The surface this nanobody covered was made of two helical stretches and the strand and loop between them, on a bacterial DUF2249 domain-containing protein. It mixed aromatic rings and prolines with polar and charged side chains.

Target sequence: MSDTEQVLDVRNEPPFRRHELIFRTYQALQPGEGFLLVNDHDPKPLYYQFSAEHAGEFTWDYVETGPDVWRVRIGRTAP

Starting nanobody: QVQLQESGGGLVQAGGSLRLSCAASGHTSYISEVGWFRQAPGKEREFVGAIYWYVPIASYADSVKDRFTISRDNAKNTVYLEMNNLKPEDTAVYYCAASLNIGDAGPDSSKYNYWGQGTQVTVSS

Here is the predicted structure of the unmutated complex.
């Protein structure tokens, strides 16, 4: 059901707040947990940051690819 | 929240080279993209090029492609604009800008949240 998946919609947040919210949400995940990021643009630069800082520790699955709404399921792998 | 400081401008003869630096401080982990723009007197600001903060992938305006190179020094939180084969029409104030938007910015100046004060480049013939 939808309430078992945490949704983080950042479309109305200022840019620097988006980073803070996303990484705070990610850091709070237990292994195997994830959340659905909702953004108004392709968050490709964010993927590059996750790849640089959390290689092998995160998952990234596009659920919706625009043009107006982008949804990405971001998760934490088990150690 | 992010501060940007350009340096390296000056007077150079046509055909010469210059390297500009853009030093970032503050919440630099939140930067997604750094762009270079320029503005000549009486003209609108013009995109020069941009680079992603976390990967060395850059893009360039057609007018500077093959003459200018953008790079980043990860250890110094600094982005460089290497300008070769300079022409008098490259004369302008050069600005670096940072996007904290988690989407692409590229040539869209409205997507850049923080701007440096600019550094003058003058190319004499």
């Amino acid at each position: 059901m939808s309430d078992t998946e945490q949704v983080l919609d950042v479309r109305n947040e200022p840019p620097f707040r988006r980073h803070e919210l996303i990484f705070r949400t990610y850091q709070a995940l237990q292994p195997g947990e994830g959340f659905l990021l909702v953004n108004d643009h392709d968050p490709k630069p964010l993927y590059y940051q996750f790849s640089a800082e959390h290689a092998g520790e995160f998952t990234w699955d596009y659920v919706e690819t625009g043009p107006d709404v982008w949804r990405v399921r971001i998760g934490r792998t088990a150690p | 929240q992010v501060q940007l400081q350009e340096s390296g401008g000056g007077l150079v003869q046509a055909g010469g080279s210059l390297r500009l630096s853009c030093a970032a401080s503050g919440h630099t982990s939140y930067i997604s993209e750094v762009g270079w723009f320029r503005q000549a007197p009486g003209k609108e600001r013009e995109f020069v090029g941009a680079i992603y903060w976390y990967v060395p992938i850059a893009s360039y305006a057609d007018s500077v492609k093959d003459r200018f190179t953008i790079s980043r020094d990860n250890a110094k939180n600094t982005v460089y604009l290497e300008m070769n084969n300079l022409k008098p029409e490259d004369t302008a104030v050069y600005y670096c800008a940072a996007s904290l938007n988690i989407g692409d910015a590229g040539p869209d100046s409205s997507k850049y949240n923080y701007w440096g004060q600019g550094t003058q480049v003058t190319v004499s013939s």

All structures and binding effects described here were predicted by computation, and none were measured. Residues are numbered sequentially along each chain, without an antibody numbering scheme.

At the start, the binder's CDR1 loop reached the target's Phe16, His19, Pro45 and Gln49. CDR2 lay over Pro45, Tyr48 and Gln49, while CDR3 spanned both helical stretches and Asn39. Each mutant made one replacement in the current lead, the best design up to that point, and was compared with it.

## Val55 to Ala

Changing valine 55 to alanine in CDR2 made the modelled interaction stronger, and this mutant became the current lead. Alanine still rested against the target's Tyr48, while the binder's Ile102 lost contact with the target's Pro43. The contacts offered no clear explanation, though a smaller group may have fitted more easily beside the ring.

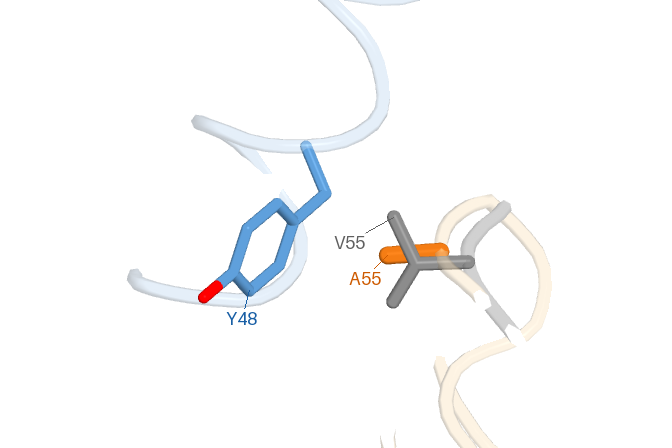
Valine 55 to alanine beside Tyr48, with the old side chain in gray, the new one in orange and target residues in blue. The close-ups each come from a single predicted structure, whose polar contacts are dashed; only those that persist from model to model count as bonds in the text.

## Tyr52 to Arg

With tyrosine 52 changed to arginine, also in CDR2, predicted affinity was far lower. Tyrosine had lain against the target's Pro45 and Tyr48, and the mutant could not be placed reliably. Aromatic rings pair well with proline and with each other, an arrangement a flexible, charged chain probably could not reproduce.

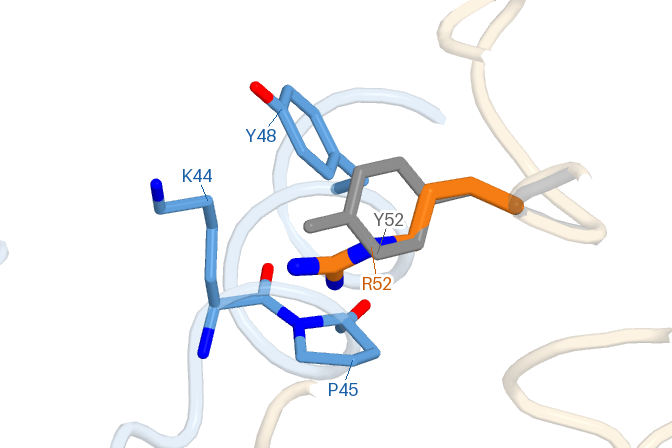
Tyrosine 52 to arginine, overlaid on the earlier design's pose, with the target's Lys44, Pro45 and Tyr48.

## Asn101 to Arg

In CDR3, asparagine 101 to arginine was expected to hurt. Asparagine had only grazed the target's Pro15 and Arg18. Arginine leaned on Pro15, formed a salt bridge with Asp40 and hydrogen-bonded to His41, but also brought its positive charge near Arg18. That repulsion may have outweighed the new bonds.

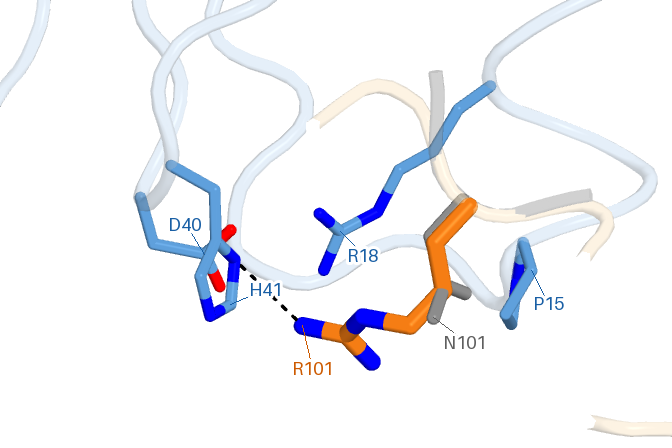
Asparagine 101 to arginine among the target's Pro15, Arg18, Asp40 and His41.

## Ala55 to Gly

Going from alanine 55 to glycine left predicted affinity about the same, so alanine stayed. Contact with the target's Tyr48 became marginal, and other contacts shifted in both directions. Position 55 apparently needed little side chain.

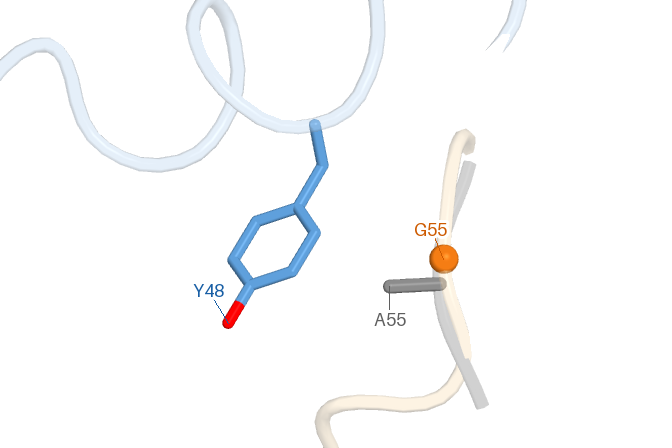
Alanine 55 to glycine next to the target's Tyr48.

## Ser29 to Leu

The CDR1 replacement serine 29 to leucine was predicted to destabilize the complex. Serine's backbone had hydrogen-bonded to the target's Gln49. Leucine lost that bond and merely brushed His19 and Gln49, so its hydrophobic bulk seemed to find little to settle against.

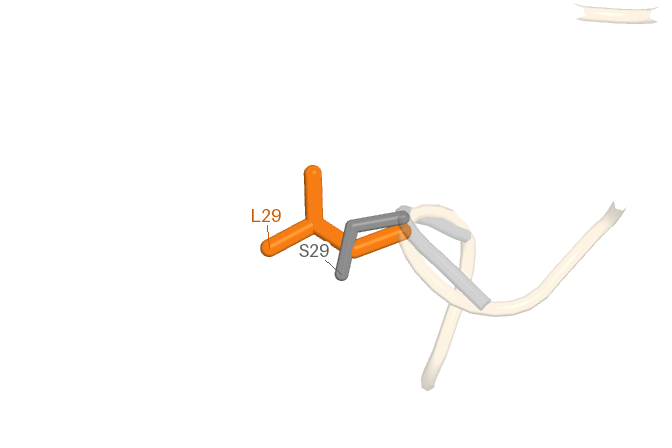
Serine 29 to leucine, with no target residue near enough to be drawn.

## Tyr54 to Asn

The mutant carrying tyrosine 54 to asparagine in CDR2 was predicted to bind more weakly. Tyrosine had covered the target's Tyr48, Gln49 and Ala52 and hydrogen-bonded to Gln49. Asparagine still touched Tyr48 and Gln49, but lost Ala52 and the bond. Either the ring or its hydroxyl could have been what mattered.

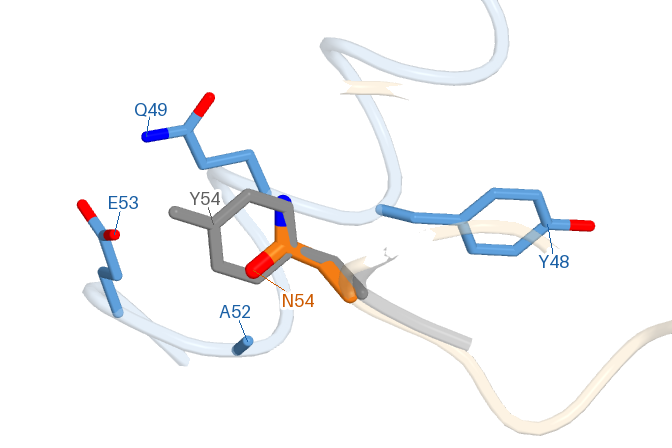
Tyrosine 54 to asparagine near the target's Tyr48, Gln49, Ala52 and Glu53.

## Ser32 to Met

Serine 32 to methionine in CDR1 was predicted to stabilize the complex and was carried into the current lead. Both residues touched the target's Pro45, but methionine's longer, nonpolar chain plausibly covered it better. The gain came even though the binder's Ser29 lost its backbone bond to the target's Gln49.

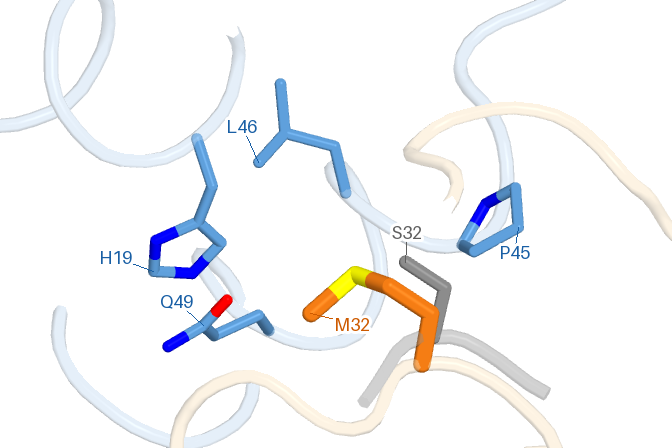
Serine 32 to methionine with the target's His19, Pro45, Leu46 and Gln49.

## Tyr52 to Lys

When tyrosine 52 was changed to lysine, the modelled interaction got much weaker. No trustworthy binding arrangement emerged, just as with arginine. Both replacements removed the ring from the target's Pro45 and Tyr48 and added positive charge near its Lys44, and either effect could have been responsible.

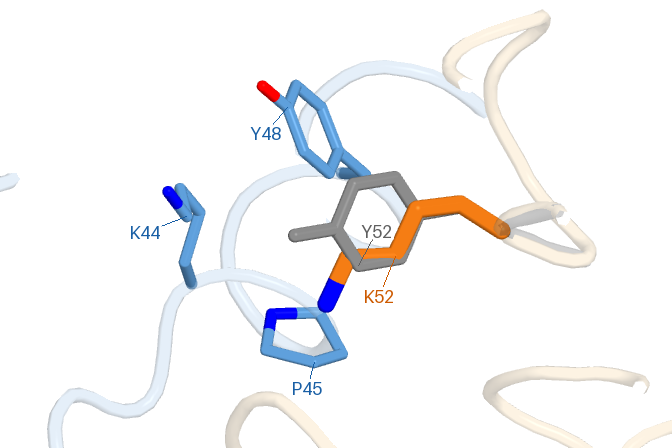
Tyrosine 52 to lysine, superimposed on the earlier design's pose, beside the target's Lys44, Pro45 and Tyr48.

## Gly103 to Thr

Glycine 103 to threonine in CDR3 made little difference to predicted binding and was not kept. Glycine had skimmed the target's His41, Asp42, Pro43 and Pro45. Threonine made firmer contact with His41, but the binder's Ile102 lost touch with the target's Asn39, perhaps an even trade.

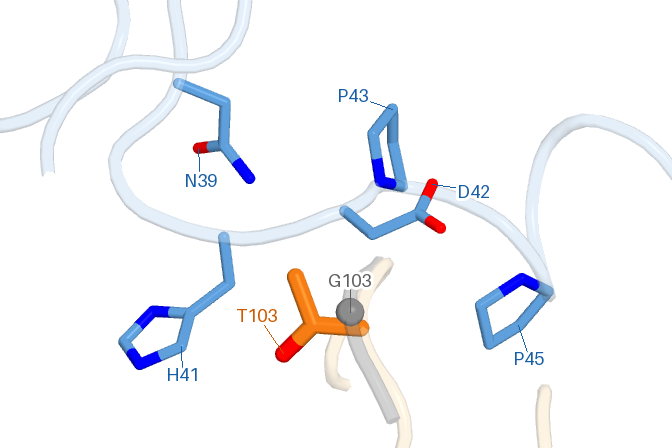
Glycine 103 to threonine by the target's Asn39, His41, Asp42, Pro43 and Pro45.

## Asn101 to His

Predicted affinity was lower after changing asparagine 101 to histidine. In the current lead, asparagine sat against the target's Pro15, whereas histidine met His41 instead. The polar ring may have been a poor match there, though the switch of partners did not itself explain the decline.

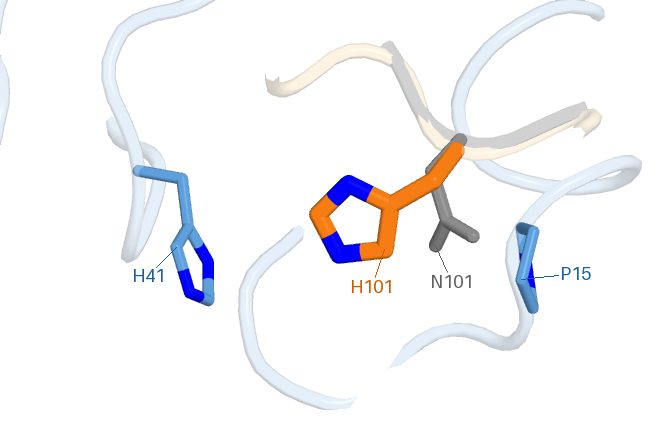
Asparagine 101 to histidine with the target's Pro15 and His41.

## Tyr30 to Asn

Tyrosine 30 to asparagine in CDR1 was expected to hurt badly. The tyrosine ring had nestled against the target's Phe16 and His19, and without it the binder's position became uncertain. A short amide was probably unable to cover that aromatic patch.

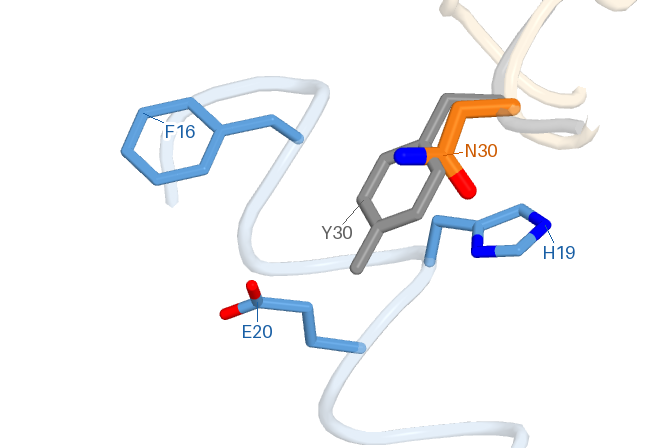
Tyrosine 30 to asparagine, laid over the earlier design's pose, with the target's Phe16, His19 and Glu20.

## Asn101 to Leu

With asparagine 101 changed to leucine, the binder was predicted to bind much more tightly, and this mutant took over as the current lead. The side chain traded the target's Pro15 for His41. New hydrogen bonds also appeared, from the binder's Ser29 backbone to His19, its Tyr52 to Lys44 and its Ile102 backbone to Asn39, while some nonpolar contact elsewhere was lost.

Arginine and histidine had also reached His41, so touching it was not enough. Leucine's nonpolar shape may have seated the whole binder better.

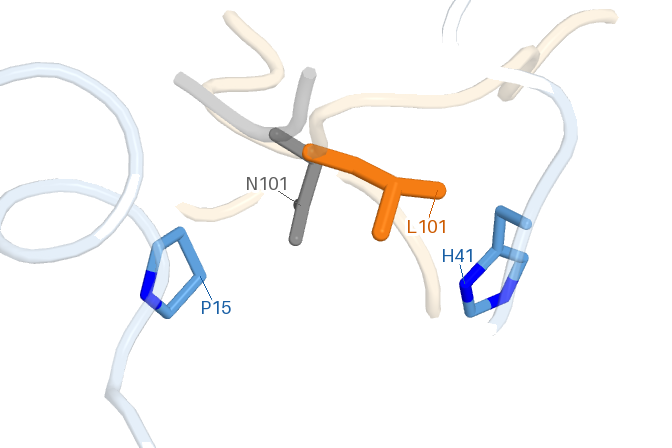
Asparagine 101 to leucine with the target's Pro15 and His41.

## Tyr30 to Phe

The modelled interaction held steady with tyrosine 30 to phenylalanine, and the lead kept tyrosine. Phenylalanine preserved the contacts with the target's Phe16 and His19 and added Glu20. Set beside the asparagine mutant, this suggested that the ring mattered and the hydroxyl was dispensable.

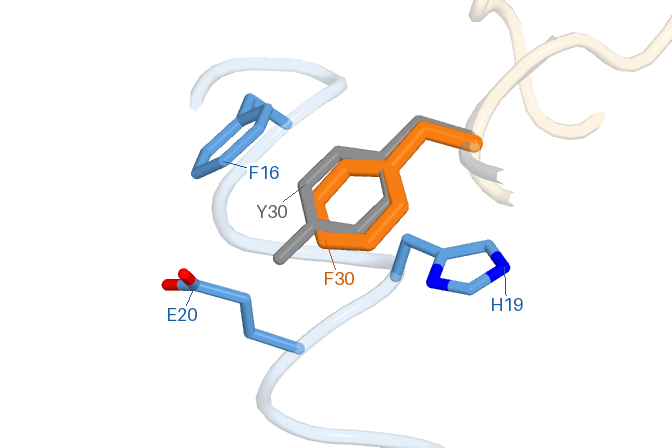
Tyrosine 30 to phenylalanine alongside the target's Phe16, His19 and Glu20.

## Ile102 to Thr

In CDR3, isoleucine 102 to threonine was predicted to destabilize the complex severely. Isoleucine had fitted among the target's Arg18, His19, Pro43 and Leu46, with its backbone bonded to Asn39. Threonine kept only Leu46 and a hydrogen bond to Asn39, and the bonds from the binder's Ser29 and Tyr52 disappeared. Although also branched, threonine was probably too small and polar for this pocket.

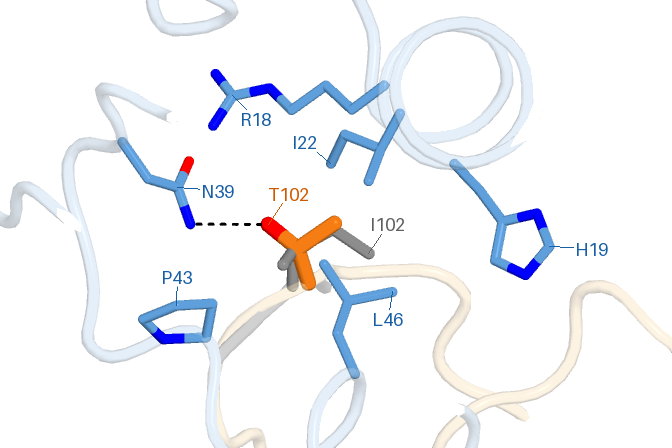
Isoleucine 102 to threonine amid the target's Arg18, His19, Ile22, Asn39, Pro43 and Leu46.

## Tyr54 to Leu

Changing tyrosine 54 to leucine gave a much lower predicted affinity. Leucine touched the target's Gln49 but lost the hydrogen bond to it and the contact with Tyr48. The binder's Ser29 and Tyr52 lost their bonds as well. Hydrophobicity alone apparently could not stand in for tyrosine.

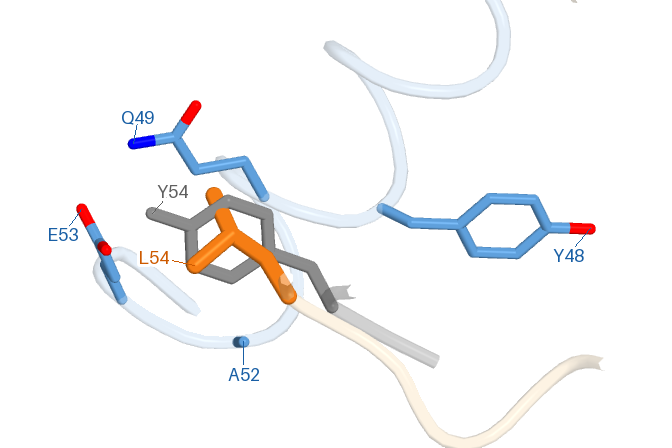
Tyrosine 54 to leucine near the target's Tyr48, Gln49, Ala52 and Glu53.

## Ile102 to Asp

Isoleucine 102 to aspartate made the modelled interaction far weaker. Aspartate hydrogen-bonded to the target's Asn39 and His41 and still touched Leu46, but gave up Arg18, His19 and Pro43. The bonds from the binder's Ser29 and Tyr52 went too. As with threonine, polar bonding seemed a poor substitute for filling the pocket, and burying a charge may have added to the cost.

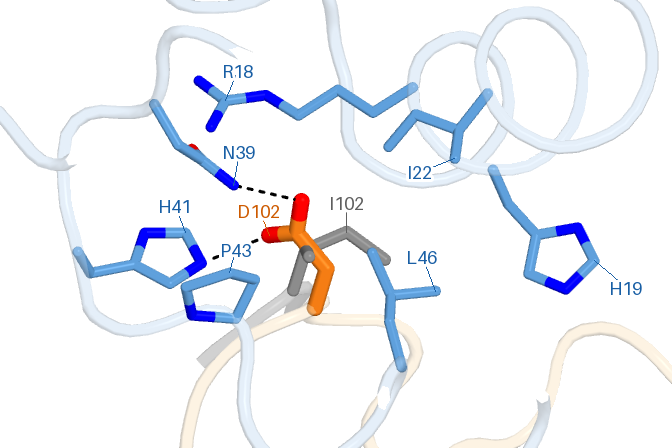
Isoleucine 102 to aspartate amid the target's Arg18, His19, Ile22, Asn39, His41, Pro43 and Leu46.

## Leu100 to Ile

Leucine 100 to isoleucine in CDR3 was expected neither to help nor to hurt, so leucine remained. Isoleucine firmed up faint contacts with the target's Pro15 and Phe16, while the binder's Ile102 slipped away from the target's Arg18. The two effects may have cancelled.

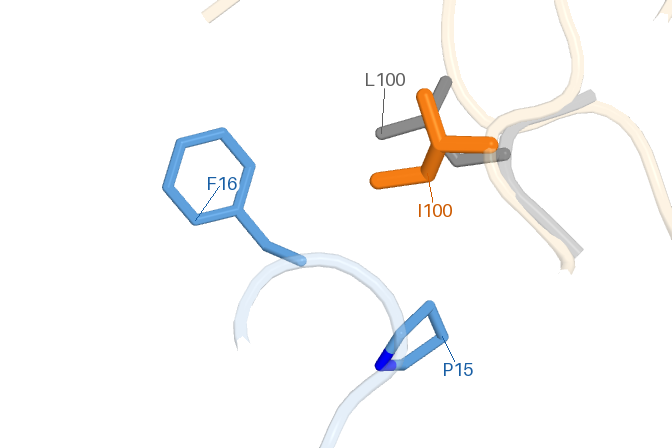
Leucine 100 to isoleucine beside the target's Pro15 and Phe16.

## Tyr54 to Phe

After tyrosine 54 to phenylalanine, predicted affinity was essentially unchanged, and tyrosine was retained. The ring still lay against the target's Tyr48 and Gln49. Its hydrogen bond to Gln49 was gone, although the binder's Ser29 backbone formed one there. With asparagine and leucine both faring worse, the ring looked like the important feature.

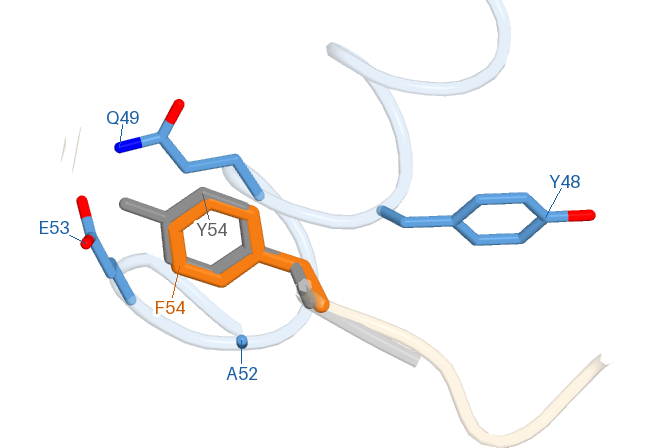
Tyrosine 54 to phenylalanine near the target's Tyr48, Gln49, Ala52 and Glu53.

## Leu101 to Ser

The mutant with leucine 101 changed to serine was predicted to bind far more weakly. Serine lost the target's His41 and only just reached Pro45. The hydrogen bonds from the binder's Ser29, Tyr52 and Ile102, which had arrived with leucine, all vanished. That supported the idea that leucine helped position the wider interface.

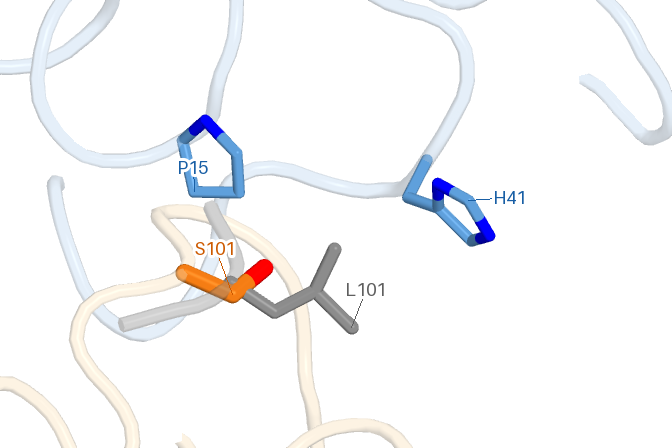
Leucine 101 to serine with the target's Pro15 and His41.

## What this target wants

The best design carried valine 55 to alanine, serine 32 to methionine and asparagine 101 to leucine. It was predicted to bind far more tightly than the starting nanobody, with a confidently modelled interface.

Final nanobody: QVQLQESGGGLVQAGGSLRLSCAASGHTSYIMEVGWFRQAPGKEREFVGAIYWYAPIASYADSVKDRFTISRDNAKNTVYLEMNNLKPEDTAVYYCAASLLIGDAGPDSSKYNYWGQGTQVTVSS

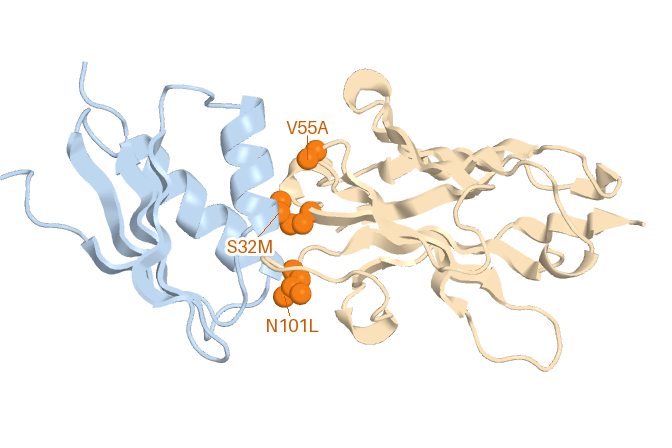
The whole final complex, with the target in pale blue, the binder in pale orange and the side chains that differ from the start as orange spheres.

The predictions favored aromatic rings at three binder positions: 30 against the target's Phe16 and His19, 52 against Pro45 and Tyr48, and 54 against Tyr48 and Gln49. Phenylalanine served as well as tyrosine at 30 and 54, but was not tried at 52.

In CDR3, they favored nonpolar bulk, with Leu101 against the target's His41 and Ile102 in the pocket formed by Arg18, His19, Pro43 and Leu46. Methionine suited binder position 32, where it ended up against the target's Pro45 and Leu46, and a small residue suited 55, beside Tyr48. The binder's Asp104 formed a salt bridge with the target's Lys44, but its contribution was never tested.

The predictions argued against removing those rings, placing a positive charge at binder position 52, putting polar or charged side chains at 101 or 102, or using leucine at 29. Above all, they favored well-fitted aromatic and nonpolar side chains, whose loss new hydrogen bonds did not make up for.